The starting design was a helical minibinder of 88 residues, set against an FCP1 homology domain-containing protein from Bacillales. Every structure and binding outcome described here was computed, and none was measured experimentally.

Target sequence: MKLIFLDIDGVMNHRKHFVRSRLHEGQEFCPIAVRNLREIIKRTGAKIVVSSTWRKMGATRMKAILRSYDMHQYFYGLTPVIDEVIRGLEIQQFLDGCNDEIESFVILDDDDDMGDLINLLVHTSNIDGLNDDKREEAVKILVKEK

Starting binder sequence: HLTFDPEKDLKYMGEVHKVDLKALYPDELNKELMQKILKEAYEKAKKLAEEYKEKIKNANEDELYEYMGDLYARMRKIIKKVVEKHLQ

The two are predicted to dock like this:
Amino acid sequence: MKLIFLDIDGVMNHRKHFVRSRLHEGQEFCPIAVRNLREIIKRTGAKIVVSSTWRKMGATRMKAILRSYDMHQYFYGLTPVIDEVIRGLEIQQFLDGCNDEIESFVILDDDDDMGDLINLLVHTSNIDGLNDDKREEAVKILVKEK
Amino acid sequence: HLTFDPEKDLKYMGEVHKVDLKALYPDELNKELMQKILKEAYEKAKKLAEEYKEKIKNANEDELYEYMGDLYARMRKIIKKVVEKHLQ
């Protein structure tokens, strides 16, 4: 299977244009980012693992948020919350504990604290998040086999 | 806090998603056309409020989140279709 490790703040939303959600805590996702995430999934068959601090809400609420964007069927899981470690170690621990075969994965994040996983990062800007260029970077990583 | 008031949430989506339309159609929609589209989309979606009011009567908290997420997704699809009608 293919996986997208999805951050939310600075990826699916950005700080210049806020619309607060009535469905979920925080702000609505940027529709350009939603379109781009949907296109990555359509072209690759990837599933979503949420790595964002939003994952502290738990899987049920994260799936409900994704349902509001018609993406709940692509939800695979959450990375573990580990105090005082970089994001890359949380992602690596998910990978080490996964019982399914992982063919490829990509990390969508506006931070770069990925450690050994840095070459799998699509590094977004919190100015416009998951734009068209970052979509294409993600697809290239996901379809690029060994 | 999630509110479980389908009529208010449909109206919220119909009136405040101007940011979404500006982002998706920056050259195609002016303010007046966006307001017309959102009003038309809300009028098309009014039956959804009735449908979801019935669903929430016996729903547990997890089901309420699921139903409201579904309402938002269906409203977004209606907005998209109304936009496409006006841009053809």

The binder met the target with two helices. From helix 1, Asp9 and Tyr12 engaged the target loop around Arg22, while Asp20 and Leu24 rested against target Pro31. From helix 3, Tyr65, Tyr72 and Arg76 lay against the target surface amid several salt bridges. All substitutions below were made in the binder.

## Variant 1

With Tyr65→Glu, the design was predicted to bind far worse. The helix 3 ring had lain against target Arg61 and Ala64, and without it no reliable complex emerged. Glutamate probably could not replace that broad surface.

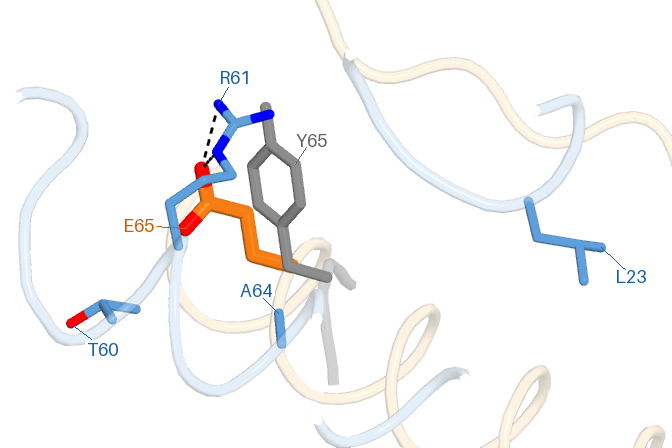
Tyr65→Glu near target Leu23, Thr60, Arg61 and Ala64, with the old side chain gray, the new one orange and target residues blue. These views use one predicted model apiece and draw its polar contacts as dashes; only those that persist from model to model count as bonds in the text.

## Variant 2

Val16→Ala left predicted binding about the same. Both side chains only grazed target Val19 from helix 1, so little seemed to be at stake. Valine was kept.

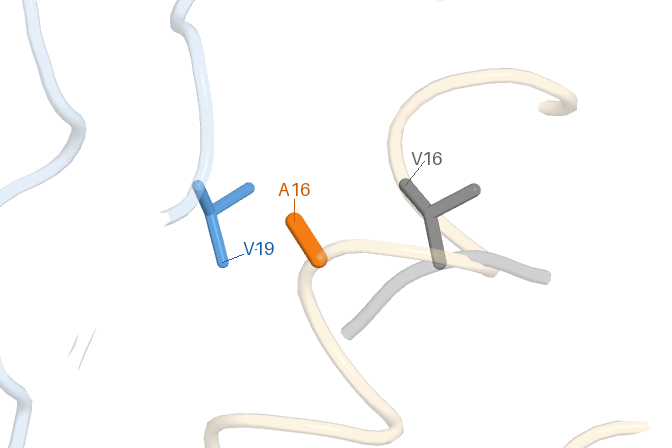
Val16→Ala beside target Val19.

## Variant 3

Ala23→Thr was predicted to bind far better. At this helix 1 position, alanine had scarcely reached target Pro31 and Ile32, whereas the branched threonine settled against both, plausibly filling a gap. Elsewhere, hydrogen bonds formed from the Thr3 backbone to target Arg22 and from Tyr12 to target Glu28. This became the best design so far.

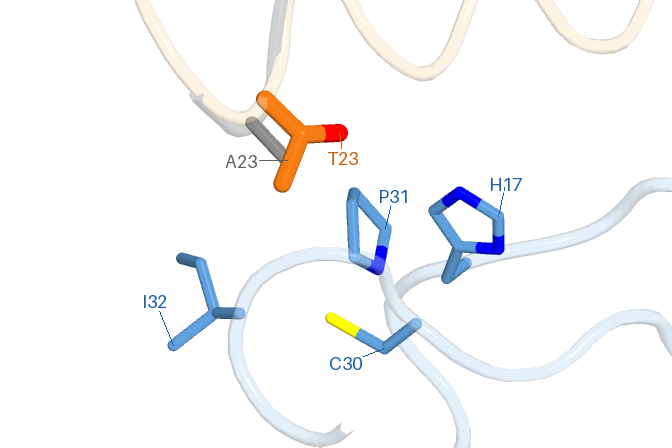
Ala23→Thr with target His17, Cys30, Pro31 and Ile32.

## Variant 4

Arg76→Tyr gave a design predicted to bind far worse. The helix 3 arginine had formed a salt bridge with target Glu28, hydrogen-bonded to the backbone of target Ser68 and leaned on target Tyr69. A neutral ring likely could not combine these roles, and the binder's placement became uncertain.

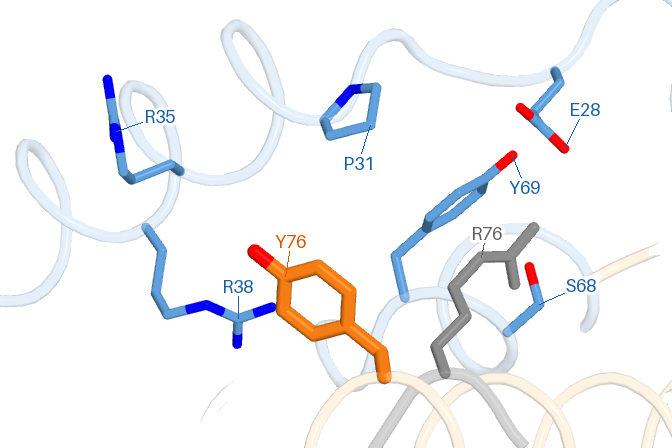
Arg76→Tyr amid target Glu28, Ser68, Tyr69 and nearby residues.

## Variant 5

Together, Asp9→Tyr, Val19→Thr and Arg76→Leu were predicted to make binding far worse. No dependable pose remained. The changes removed the charges paired with target Arg22 and Glu28 and made a nonpolar contact with target Val19 more polar, but their effects could not be separated.

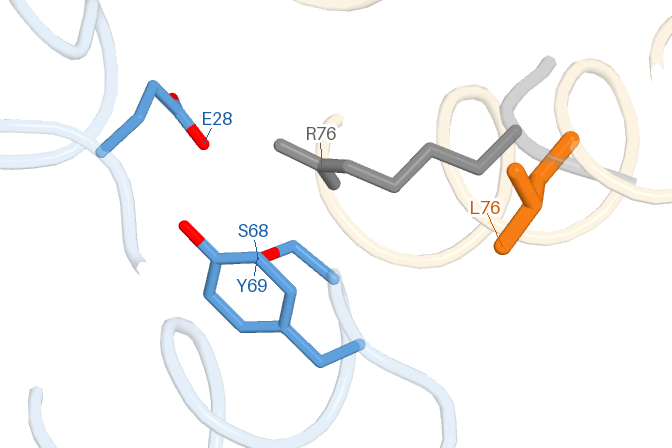
Arg76→Leu, laid onto the earlier pose, with target Glu28, Ser68 and Tyr69.

## Variant 6

The Val19→Leu variant was predicted to bind better. On helix 1, valine had touched target His17 and Val19. Leucine kept the latter contact and reached target Pro31, suggesting that a longer nonpolar side chain suited this patch. It joined Thr23 in the best design so far.

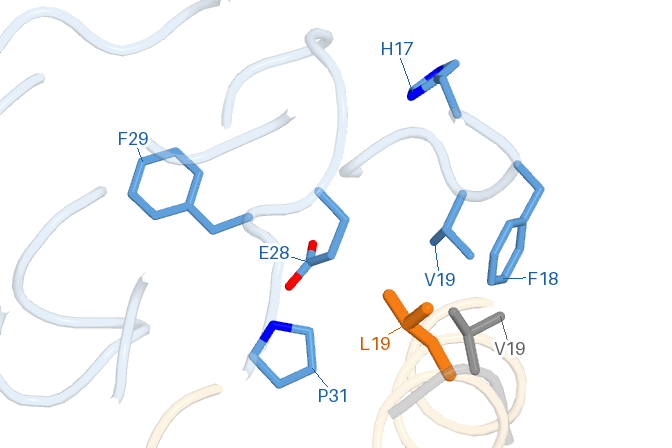
Val19→Leu with target His17, Val19, Pro31 and their neighbours.

## Variant 7

Combining Asp20→Val, Asn30→Asp and Tyr72→Phe produced a design predicted to bind worse. Position 20 still touched target Pro31, and loop position 30 made no lasting contact either way. Phe72 lacked the hydroxyl that had bonded to target Arg22, a plausible cause, although this variant did not isolate it.

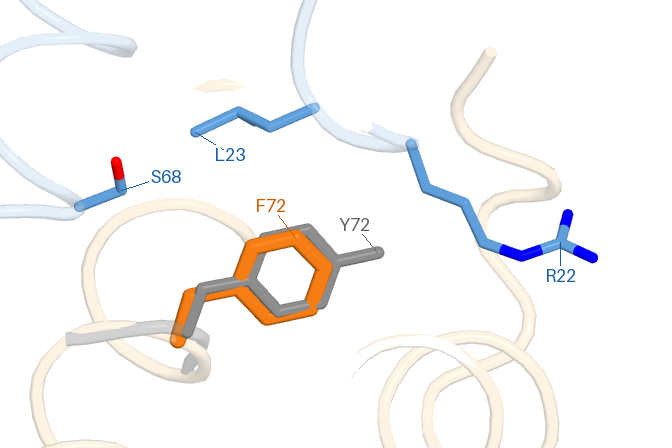
Tyr72→Phe with target Arg22, Leu23 and Ser68.

## Variant 8

Binding was predicted to be far worse with Asp5→Glu, Ala73→Gln and Arg76→Lys, and the complex could not be modelled reliably. Asp5 had only brushed target Arg22. Glutamine may have crowded target Ser68, where alanine had rested, while lysine kept arginine's charge but lacked its flat hydrogen-bonding group.

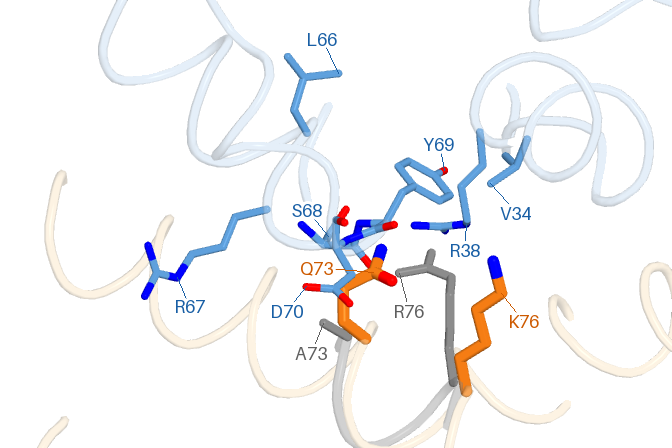
Arg76→Lys and Ala73→Gln, laid onto the earlier pose, near target Arg67, Ser68, Tyr69 and Asp70.

## Variant 9

A variant carrying Thr3→Glu, Asp70→Glu and Ala73→His was predicted to bind far worse. It found no convincing placement. Thr3 had bonded to target Arg22 through its backbone, and binder Asp70 had hardly met target Arg67. Bulk beside target Ser68 was again a suspect, though an unproven one.

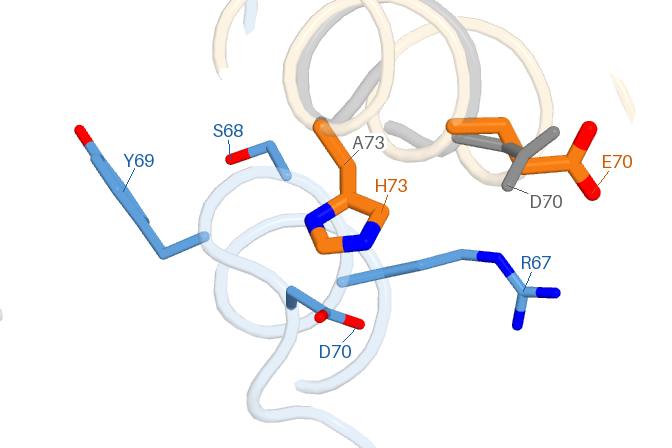
Ala73→His and Asp70→Glu, laid onto the earlier pose, with target Arg67, Ser68, Tyr69 and Asp70.

## Variant 10

Val16→Asn was predicted to bind far worse. Valine by now rested against target Glu28, but asparagine merely skimmed the target loop from Val19 to Arg22, and Thr3 and Lys8 lost hold of target Arg22. Since alanine had been tolerated earlier, the polar amide may have mattered more than the loss of valine.

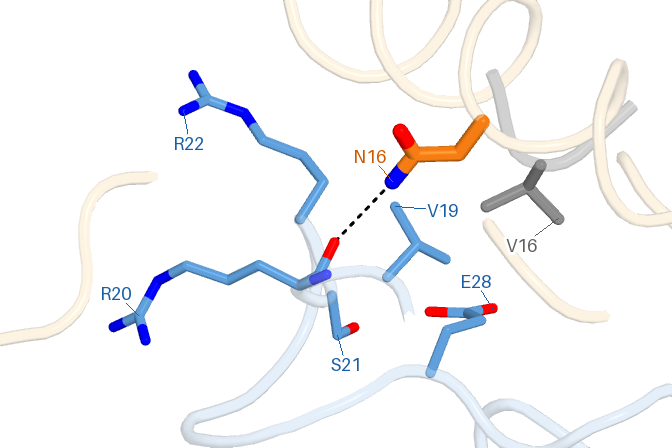
Val16→Asn with target Val19, Arg20, Ser21, Arg22 and Glu28.

## Variant 11

After Arg76→Thr, predicted binding was far worse, with no trustworthy pose. Short and uncharged, threonine presumably could neither pair with target Glu28 nor reach the backbone of target Ser68.

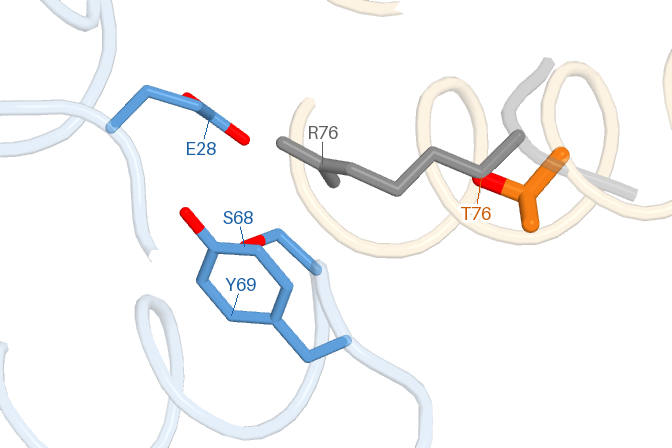
Arg76→Thr, laid onto the earlier pose, with target Glu28, Ser68 and Tyr69.

## Variant 12

The combination of Thr3→Trp, Lys8→Phe and Tyr12→Thr was predicted to bind far worse. Neither new aromatic residue kept its predecessor's contact with target Arg22. Tyr12 had spanned target Val19, Ser21, Arg22 and Glu28, whereas threonine reached only Arg22. The binder shifted, probably because its grip on this loop had loosened.

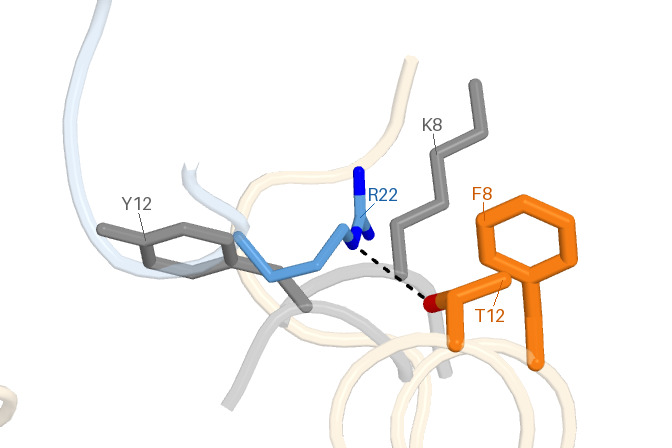
Tyr12→Thr and Lys8→Phe near target Arg22, with the old binder laid onto the new pose.

## Variant 13

Tyr65→Asn made predicted binding far worse. The ring had been covering target Leu23, Arg61 and Ala64, a surface likely too wide for a small amide. The model gave no firm position for the binder.

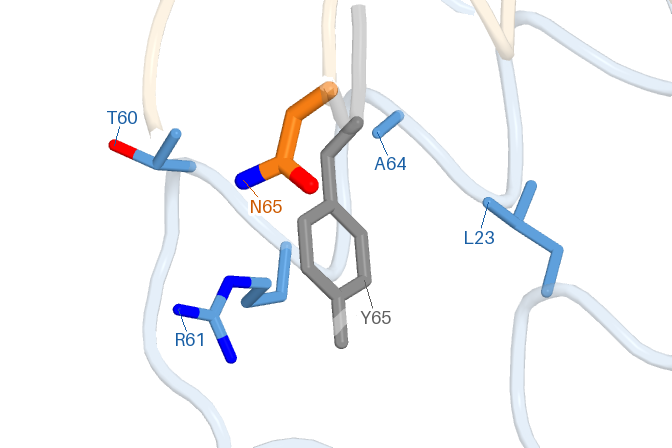
Tyr65→Asn, laid onto the earlier pose, with target Leu23, Thr60, Arg61 and Ala64.

## Variant 14

On its own, Tyr72→Phe was predicted to bind far worse. The helix 3 ring stayed against target Leu23 and touched target Ser68, but its hydrogen bond to target Arg22 vanished, as did the contacts of Thr3 and Lys8 with that arginine. The hydroxyl thus seemed to hold Arg22 in place for other partners. Why the penalty was milder in variant 7 was unclear.

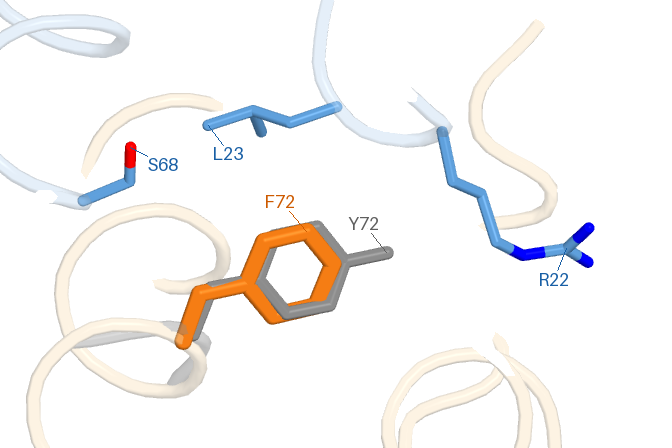
Tyr72→Phe beside target Arg22, Leu23 and Ser68.

## Variant 15

With Leu19→Gln, the binder was predicted to bind far worse. Glutamine still met target Val19 but lost target Pro31, and Tyr12 lost its hydrogen bond to target Glu28. Length without nonpolar character was apparently not enough.

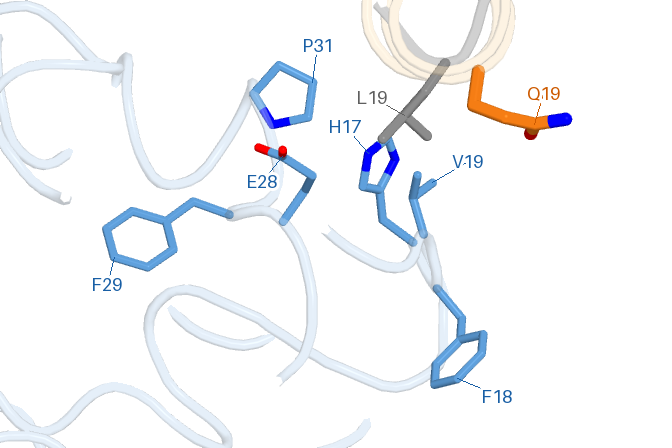
Leu19→Gln with target His17, Val19, Pro31 and their neighbours.

## Variant 16

Lys8→Ile, Glu66→Asp and Tyr72→Ala together gave a design predicted to bind far worse. Positions 8 and 72 both let go of target Arg22, and the shorter Asp66 lost the salt bridge to target Arg67. Given variant 14, the missing tyrosine probably contributed.

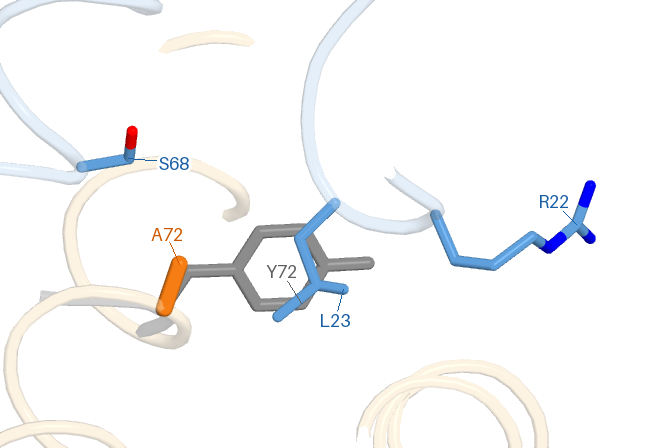
Tyr72→Ala with target Arg22, Leu23 and Ser68.

## Variant 17

Tyr65→Glu, now in the background of Thr23 and Leu19, was predicted to bind far worse. This time a pose held, and glutamate formed a salt bridge with target Arg61. However, it gave up target Leu23 and Ala64, and binder Glu61 lost its own bridge to that arginine. Exchanging charge partners evidently did not repay the lost packing.

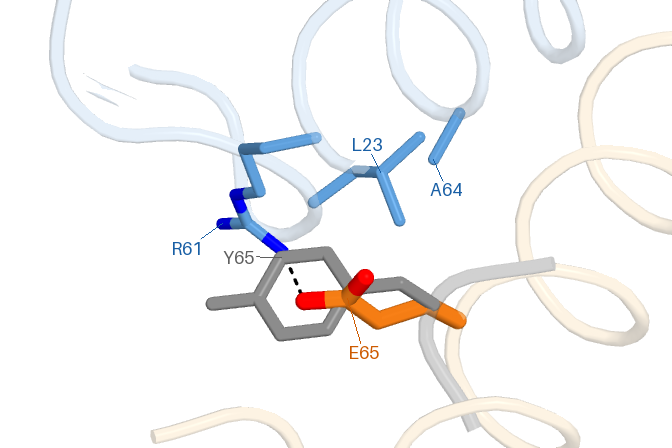
Tyr65→Glu with target Leu23, Arg61 and Ala64.

## Variant 18

The design with Leu19→Asp, Tyr72→Phe and Ala73→Gly was predicted to bind far worse. Aspartate withdrew from target Val19 and Pro31, phenylalanine again lost target Arg22, and glycine only skirted target Ser68. The first two changes echoed earlier losses, so little could be inferred about glycine.

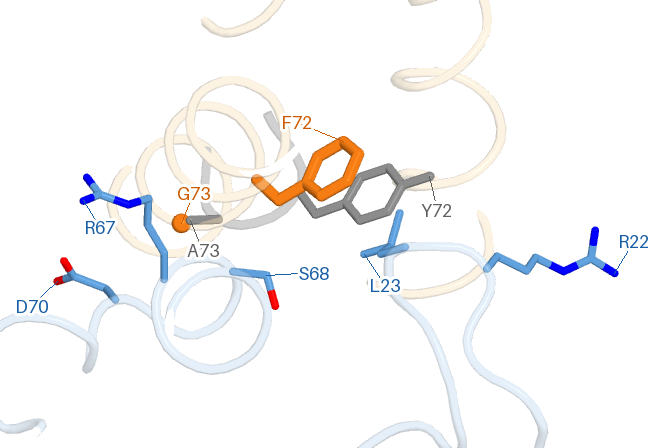
Tyr72→Phe and Ala73→Gly with target Arg22, Leu23, Arg67, Ser68 and Asp70.

## Variant 19

Tyr67→Leu, Gly69→Ala and Ala73→Gly, all on helix 3, yielded a design predicted to bind better. Position 67 had no lasting target contact before or after. Ala69 set a methyl group against target Ala64, which glycine had only approached, while Gly73 gave up alanine's packing against target Ser68. Tyr65 gained a hydrogen bond to the backbone of target Leu23, and Asp62 replaced Glu61 as the partner of target Arg61. The helix may have seated more snugly, though no single substitution could be credited. All three were kept.

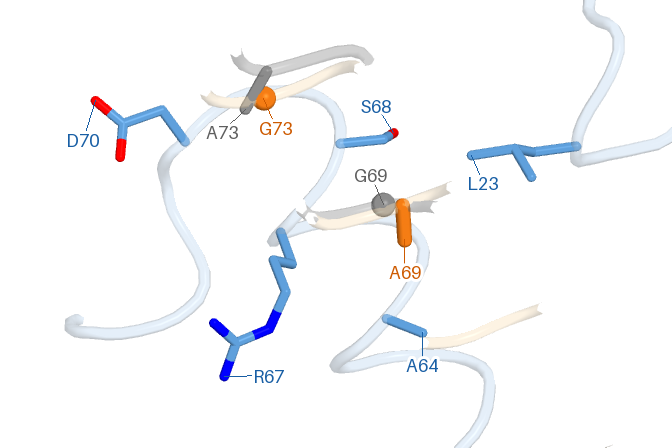
Gly69→Ala and Ala73→Gly with target Leu23, Ala64, Arg67, Ser68 and Asp70.

## The final design

Variant 19 was the best overall, carrying Val19→Leu, Ala23→Thr, Tyr67→Leu, Gly69→Ala and Ala73→Gly. It was predicted to bind far better than the start, with a confidently modelled interface.

Final binder sequence: HLTFDPEKDLKYMGEVHKLDLKTLYPDELNKELMQKILKEAYEKAKKLAEEYKEKIKNANEDELYELMADLYGRMRKIIKKVVEKHLQ

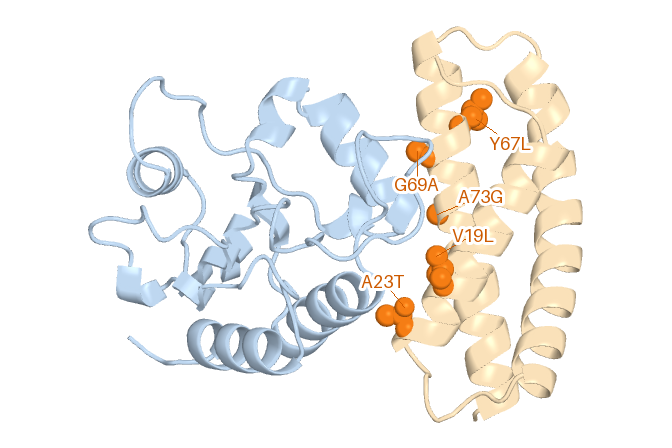
The final complex, with the target pale blue, the binder pale orange and side chains that differ from the start as orange spheres.

On helix 1, the predictions favored close packing: leucine at position 19 against target Phe18 and Val19, and threonine at 23 against target Pro31 and Ile32. Around target Arg22 and Glu28, they favored keeping Tyr72 with its hydroxyl and, on less direct evidence, Tyr12. On helix 3, Tyr65 supplied a broad ring over target Leu23, Arg61 and Ala64, while Arg76 linked target Glu28, Ser68 and Tyr69. Small residues appeared to suit positions 69 and 73, although these were changed only in combinations.

The predictions disfavored polar replacements at binder positions 16 and 19, smaller polar residues at 65, loss of the hydroxyl at 72, every tested replacement of Arg76 and, more tentatively, bulk at 73.